# Designing a minibinder against a cytochrome c biogenesis protein

The target was the cytochrome c-type biogenesis protein H Ig-like domain-containing protein from Burkholderiales.

Target sequence: MARELQGALVEARERAGQPTQPAATEPSTGTAANGAGSSIQGRVTLADKVKALASPEDTVFVFARPMQGSKAPLAVLRKQVKDLPFDFMLDDSLAMSPAMSLSTAHEVQVGARISKSGNPMPQPGDLQGLTATVTVGAKDVRVEIGETVR

Starting binder: DFEEFDELLLEVFEQFKDDPELFEEFYQIMKLMLRSDKKTDKKSRKRKLEKLDNFYIIFQLYRYEQQQ

The two are predicted to dock like this:
Amino acid sequence: MARELQGALVEARERAGQPTQPAATEPSTGTAANGAGSSIQGRVTLADKVKALASPEDTVFVFARPMQGSKAPLAVLRKQVKDLPFDFMLDDSLAMSPAMSLSTAHEVQVGARISKSGNPMPQPGDLQGLTATVTVGAKDVRVEIGETVR
Amino acid sequence: DFEEFDELLLEVFEQFKDDPELFEEFYQIMKLMLRSDKKTDKKSRKRKLEKLDNFYIIFQLYRYEQQQ
């Protein structure tokens, strides 16, 4: 176990240290690289009934996960409760990898969660809101945080 | 540079997603290595650290959904 992890890390360090790209660097073109059709825009709000349970410094995670297939989110961002209500944009710049990004999906669920501990893992007592199905590309997604995680 | 980093994160996710102790060790080691790597320019290092942070958040949310 530890030996296998160390072997993977050695390979990772070697790969990360060898950024070999062709000298043909394209000028800064806005060509599709921004994922204009592969984003979700919306607004996160905090329901009145749970406002007293949130502290201004608590972390807010905003995420999108595919409706089918892997349960792993395709994009995440972090804010604080004091920023609420806020507008958000989820796109491929917020993915961990191009292979697990909004560009690979059609329909997602968008969620927002207030973490009392700052831990990305949901804990009992955190507050959340989850949408129904959202099509990637949607521009007016409303996410209301109003439920307590059990 | 980022292509190789992105491929590494995907490989680690797929190989270790069901082994949270190893995943946590990988995360902490990579975080330390990136923060101490003075050969990479500051902007690229910051961007890789942001990707790693998102990687960790995604992993934890994945684990939660597996437990449900």
């Amino acid at each position: 176990m530890a030996r296998e992890l160390q072997g993977a890390l050695v390979e990772a360090r070697e790969r990360a240290g060898q950024p070999t790209q062709p000298a043909a660097t394209e000028p800064s073109t806005g060509t599709a690289a921004n994922g204009a059709g592969s984003s979700i825009q919306g607004r996160v709000t905090l329901a009145d009934k749970v406002k007293a349970l949130a502290s201004p410094e608590d972390t807010v995670f905003v995420f999108a996960r595919p409706m089918q297939g892997s349960k792993a989110p395709l994009a995440v961002l972090r804010k604080q409760v004091k920023d609420l209500p806020f507008d958000f944009m989820l796109d491929d710049s917020l993915a961990m990898s191009p292979a697990m990004s909004l560009s690979t999906a059609h329909e997602v669920q968008v969620g927002a969660r207030i973490s009392k501990s700052g831990n990305p893992m949901p804990q009992p007592g955190d507050l959340q809101g989850l949408t129904a199905t959202v099509t990637v590309g949607a521009k007016d997604v409303r996410v209301e945080i109003g439920e307590t995680v059990r | 540079d980022f292509e190789e980093f992105d491929e590494l994160l995907l490989e680690v996710f797929e190989q270790f997603k069901d082994d949270p102790e190893l995943f946590e060790e990988f995360y902490q080691i990579m975080k330390l290595m990136l923060r101490s790597d003075k050969k990479t320019d500051k902007k690229s290092r910051k961007r890789k650290l942001e990707k790693l942070d998102n990687f960790y958040i995604i992993f934890q949310l994945y684990r939660y959904e597996q437990q449900q």

Binding was never measured, and every structure and outcome here is a computed prediction.

Round 1. The first substitutions to the binder were D1->M and F26->Y. D1 had no steady target contact, while F26, on helix 2, rested against target L5 and L9. The variant ranked lower than the start and was dropped. Y26 kept both partners, but binder R47 lost its hydrogen bond to the backbone of target S93. A hydroxyl may be unwelcome beside two leucines, though neither change was tried alone.

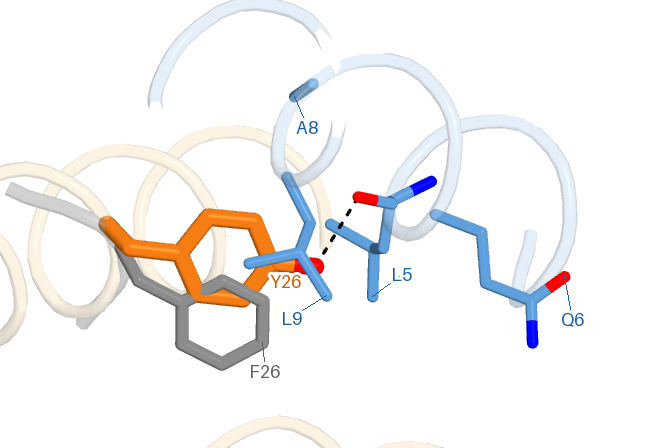
F26->Y near target L5 and L9, with the old binder laid onto the new pose (old side chain gray, new one orange, target residues blue). The close-ups each come from a single predicted structure, whose polar contacts are dashed; the description keeps to bonds found in a majority of the models.

Round 2. On helix 3, Q60->M and L61->M were made together. Q60 lay against target P120 and M121, and L61 against target F63, P73 and P122. Predicted binding was stronger, and this became the running best. M60 kept the same neighbors, while M61 exchanged target P122 for F61. Flexible, nonpolar methionines plausibly suit this patch of prolines and aromatic rings, but either could account for the gain.

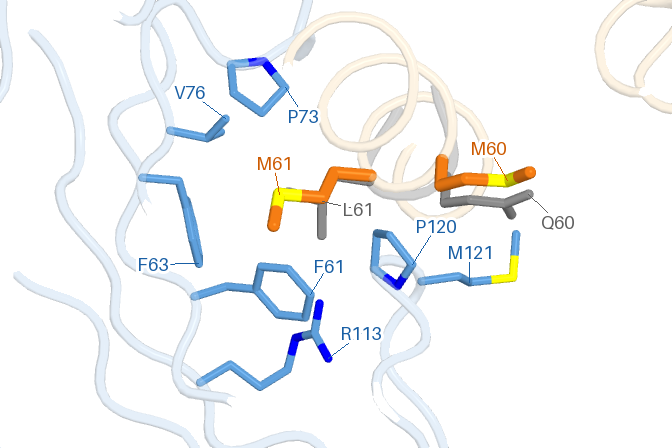
Q60->M and L61->M among target F61, F63, P73, P120 and M121.

Round 3. E11->Y and F13->L on helix 1 were combined with M60->L. E11 grazed target L9, F13 nestled among target A72, M96 and M100, and M60 met target P120 and M121. The design ranked far worse and was discarded. It could not be placed reliably on the target, so its contacts are unknown. Loss of the well-packed F13 ring is a reasonable suspect.

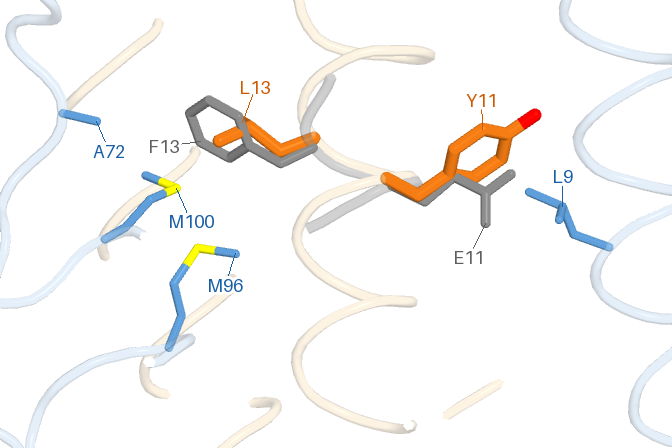
E11->Y and F13->L, laid onto the earlier design's pose, with target L9, A72, M96 and M100.

Round 4. Next came E11->K, at the glancing contact with target L9, and Y62->L, where helix 3 touched target A72. The pair underperformed the running best in silico. K11 brushed target E11 and L62 still reached A72, but the binder shifted, and its L10 and F13 lost target M100. The smaller leucine may have supported the original seating less well.

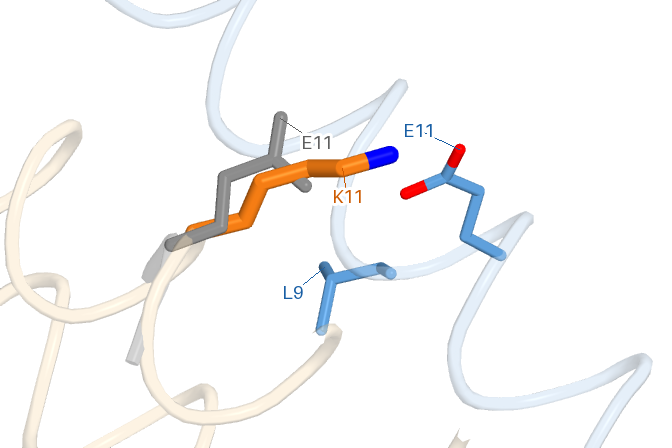
E11->K beside target L9 and E11.

Round 5. This round combined D1->Q with K51->R and E65->Q on helix 3. D1 had no regular partner, K51 skimmed target A95, and E65 lay against target K71 and formed a salt bridge with target R65. Predicted binding was weaker. R51 hydrogen-bonded to the backbone of target S93 as binder R47 let go of it, and Q65 kept only K71. Losing the charge pair is a likely contributor.

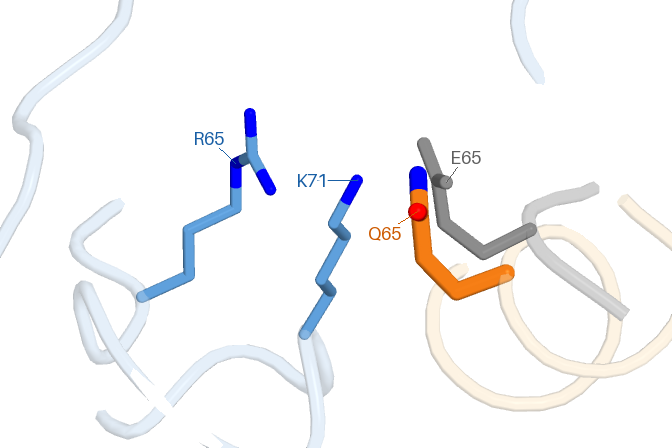
E65->Q with target R65 and K71.

Round 6. L9->F replaced a helix 1 residue in light contact with target M96, and Y62->M replaced the ring on target A72. The result ranked far lower. F9 found no steady partner, while M62 reached target A72 and M100. In the shifted complex, binder F13 lost both target M96 and M100, which may explain much of the drop.

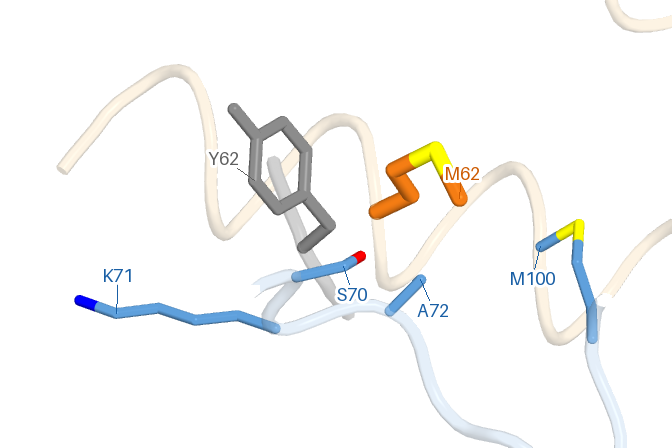
Y62->M near target A72 and M100.

Round 7. K39->T altered a loop residue with no lasting target contact, and I58->L a helix 3 residue seated on target P73, V76 and M96. Together they were predicted to impair binding. L58 kept those partners and added target A75 and A95, yet binder L10 lost target M100 and binder R47 lost its backbone hydrogen bond. Leucine's different branching may have gained local contacts at the expense of the overall fit.

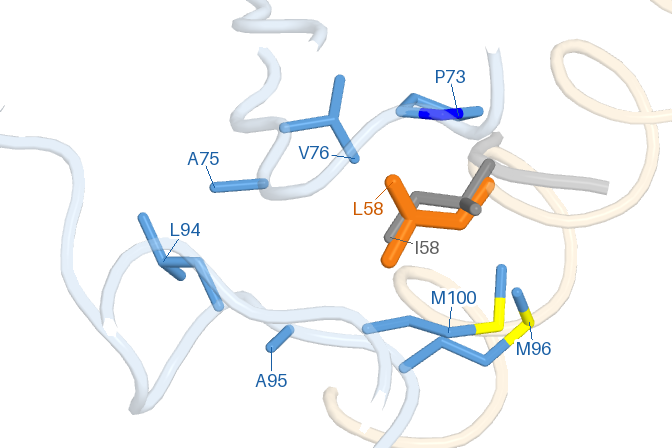
I58->L among target P73, A75, V76, A95 and M96.

Round 8. L22->K and E25->Q on helix 2 accompanied K48->I on helix 3. None of the old residues consistently touched the target in the running best. The ranking was essentially unchanged, and the substitutions were not kept. K22 stayed free, Q25 grazed target R15 and I48 met target L5, suggesting that new contacts with this target helix offered little.

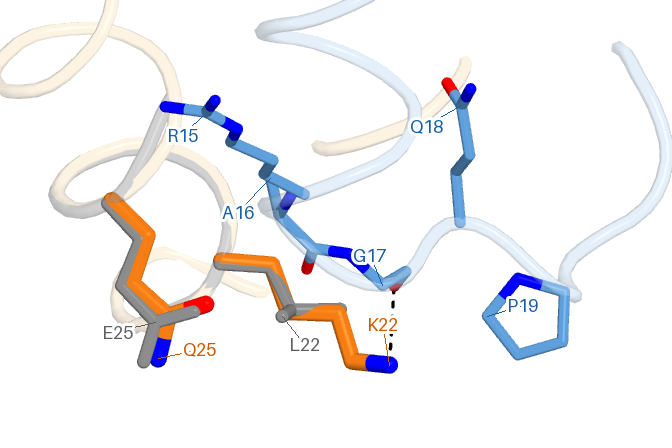
L22->K and E25->Q near target R15 through P19, with the old binder laid onto the new pose.

Round 9. The lone substitution N54->V replaced a helix 3 residue that leaned on target V76 and hydrogen-bonded to the backbone of V76 and L94. It ranked about level with the running best, so N54 stayed. V54 fitted against target V76, L94, A95 and M96. The added nonpolar packing apparently made up for the lost hydrogen bonds.

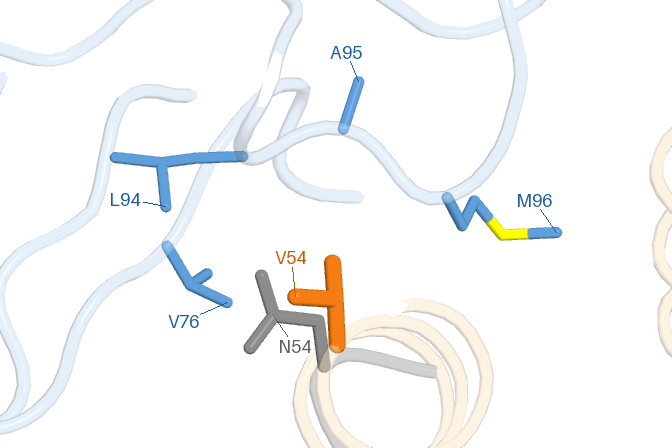
N54->V with target V76, L94, A95 and M96.

Round 10. D6->F changed a helix 1 contact with target P98, and D53->E lengthened the helix 3 residue paired with target R78. Predicted binding was much weaker. F6 spread over target M96, S97 and P98, and E53 kept the salt bridge, but binder L10 lost target M100 and binder R47 lost target S93. Either larger side chain could have pushed the binder out of position.

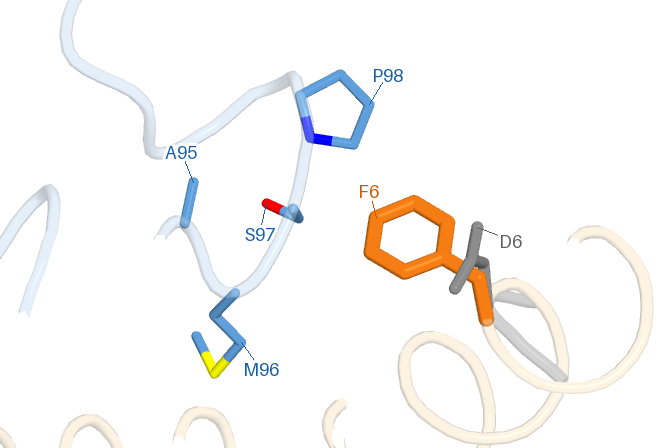
D6->F near target M96, S97 and P98, with the old binder laid onto the new pose.

Round 11. F55->M was tried alone, at a helix 3 position resting on target M96. It outperformed the running best in silico and was carried forward with M60 and M61. M55 still touched M96, and binder M61 gained target V76, although binder N54 lost its hydrogen bond to V76 and binder Y56 left target P120. Replacing a rigid ring with a flexible chain may have let the helix settle more comfortably.

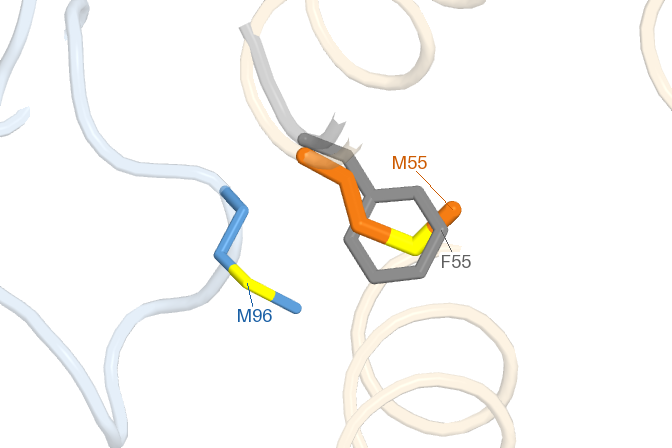
F55->M beside target M96, with the old binder laid onto the new pose.

Round 12. Y62->W, also alone, enlarged the ring lying on target A72. It ranked worse than the new running best. W62 held that contact, but on helix 1, D6, L10 and F13 lost target P98, M100 and A72, respectively. Since variants carrying leucine or methionine here also ranked lower, the position may favor tyrosine's particular shape.

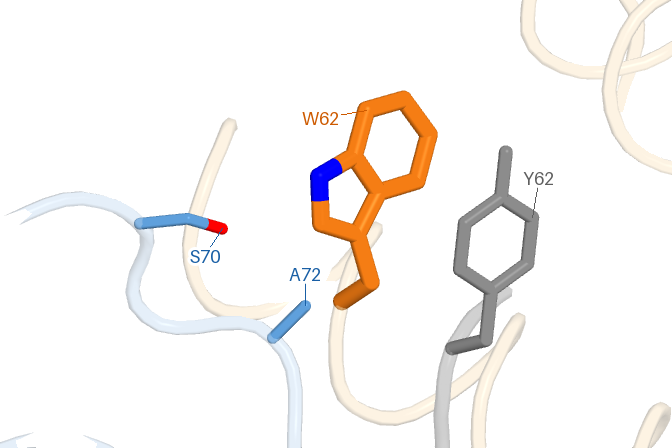
Y62->W next to target S70 and A72.

Round 13. L9->H, F13->H and K51->E came together. Binder L9 brushed target M96, K51 skimmed target A95 and M96, and F13 sat among target A72, M96 and M100. The variant ranked far lower, and no dependable bound arrangement emerged. Histidine is probably too polar for the methionine patch. As in round 3, however, F13 was only one of several changes.

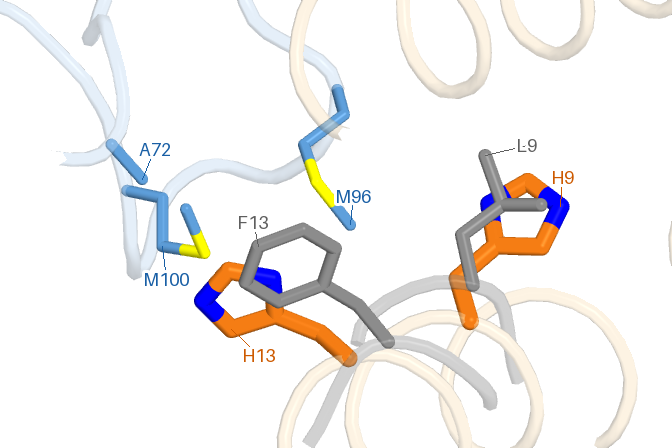
L9->H and F13->H, laid onto the earlier design's pose, with target A72, M96 and M100.

Round 14. E11->P was paired with I58->K. E11 now had no steady partner, whereas I58 was surrounded by target A72, P73, V76 and M96. The pair was predicted to impair binding severely. K58 touched target A75 and V76 and hydrogen-bonded to the backbone of target L74, while binder F13 lost target A72 and M96. A charge in this nonpolar site is probably costly, and proline may also have distorted helix 1.

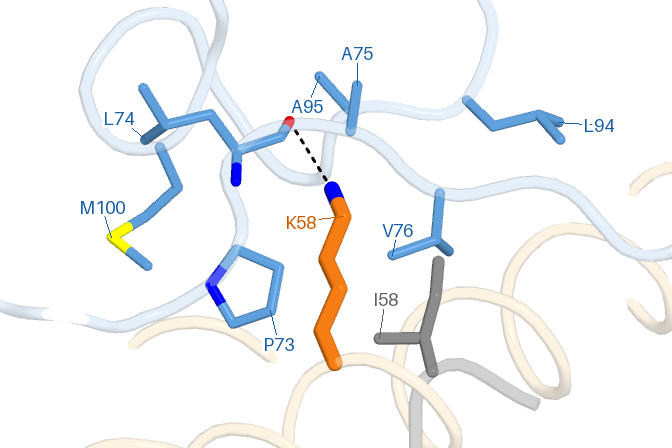
I58->K among target P73, L74, A75 and V76.

Round 15. M61->F was combined with Y62->W. M61 contacted target F61, F63, P73, V76 and P120, and Y62 contacted target A72. The design ranked far worse. The new phenylalanine traded target V76 for R113, and W62 stayed on A72, which binder F13 and I58 both lost. The drop exceeded that for Y62->W alone, suggesting that a rigid ring at 61 fitted poorly, at least beside tryptophan.

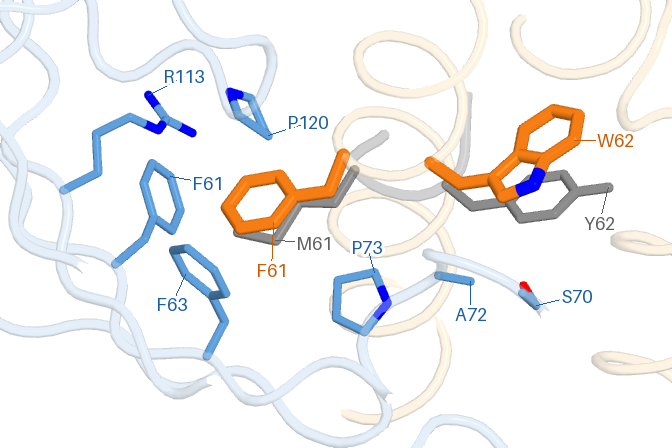
M61->F and Y62->W with target F61, F63, A72, P73, R113 and P120.

Round 16. D1->N at the chain's start, E4->M on helix 1 and M33->E on helix 2 all replaced residues without steady target contacts in the running best. The variant ranked higher and was kept. None of the new residues engaged the target either, though the binder shifted and its E65 gained packing against target R65. The contacts do not clearly explain the improvement.

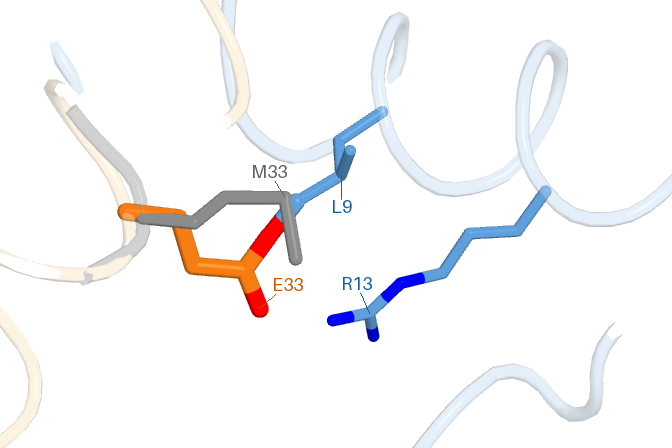
M33->E with target L9 and R13, the old binder laid onto the new pose.

The round 16 design was the best overall. Carrying D1->N, E4->M, M33->E, F55->M, Q60->M and L61->M, it ranked far higher than the start and had a confidently predicted interface.

Final binder: NFEMFDELLLEVFEQFKDDPELFEEFYQIMKLELRSDKKTDKKSRKRKLEKLDNMYIIFMMYRYEQQQ

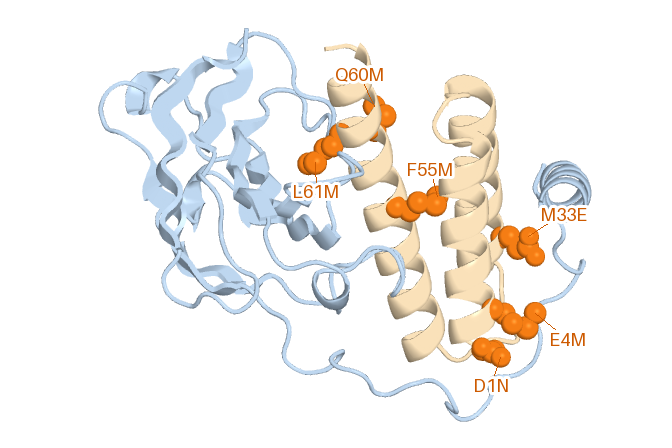
The whole final complex, with the target pale blue, the binder pale orange and side chains that differ from the start as orange spheres.

Against this target, the predictions favored a largely nonpolar face on helix 3. Binder I57, I58 and M61 covered the surface around target F61, F63, P73 and V76, while binder M60 and Y64 covered target P120 to P122. Flexible methionine was preferred to phenylalanine at 55, and methionines were favored as a pair at 60 and 61. On helix 1, the preferred L9, L10 and aromatic F13 covered the patch around target M96 and M100. The best design also kept tyrosine at 62, an acid at 65 facing target R65, and backbone hydrogen bonds from binder R47 and N54, although valine did about as well at 54.

The predictions disfavored tryptophan at 62. They also went against variants with a smaller or more polar residue at 13, leucine or lysine at 58, phenylalanine at 6, 9 or 61, or glutamine at 65, though each of those came with other substitutions. Extra local contacts generally did not pay when helix 1 lost its hold on the target's methionine patch.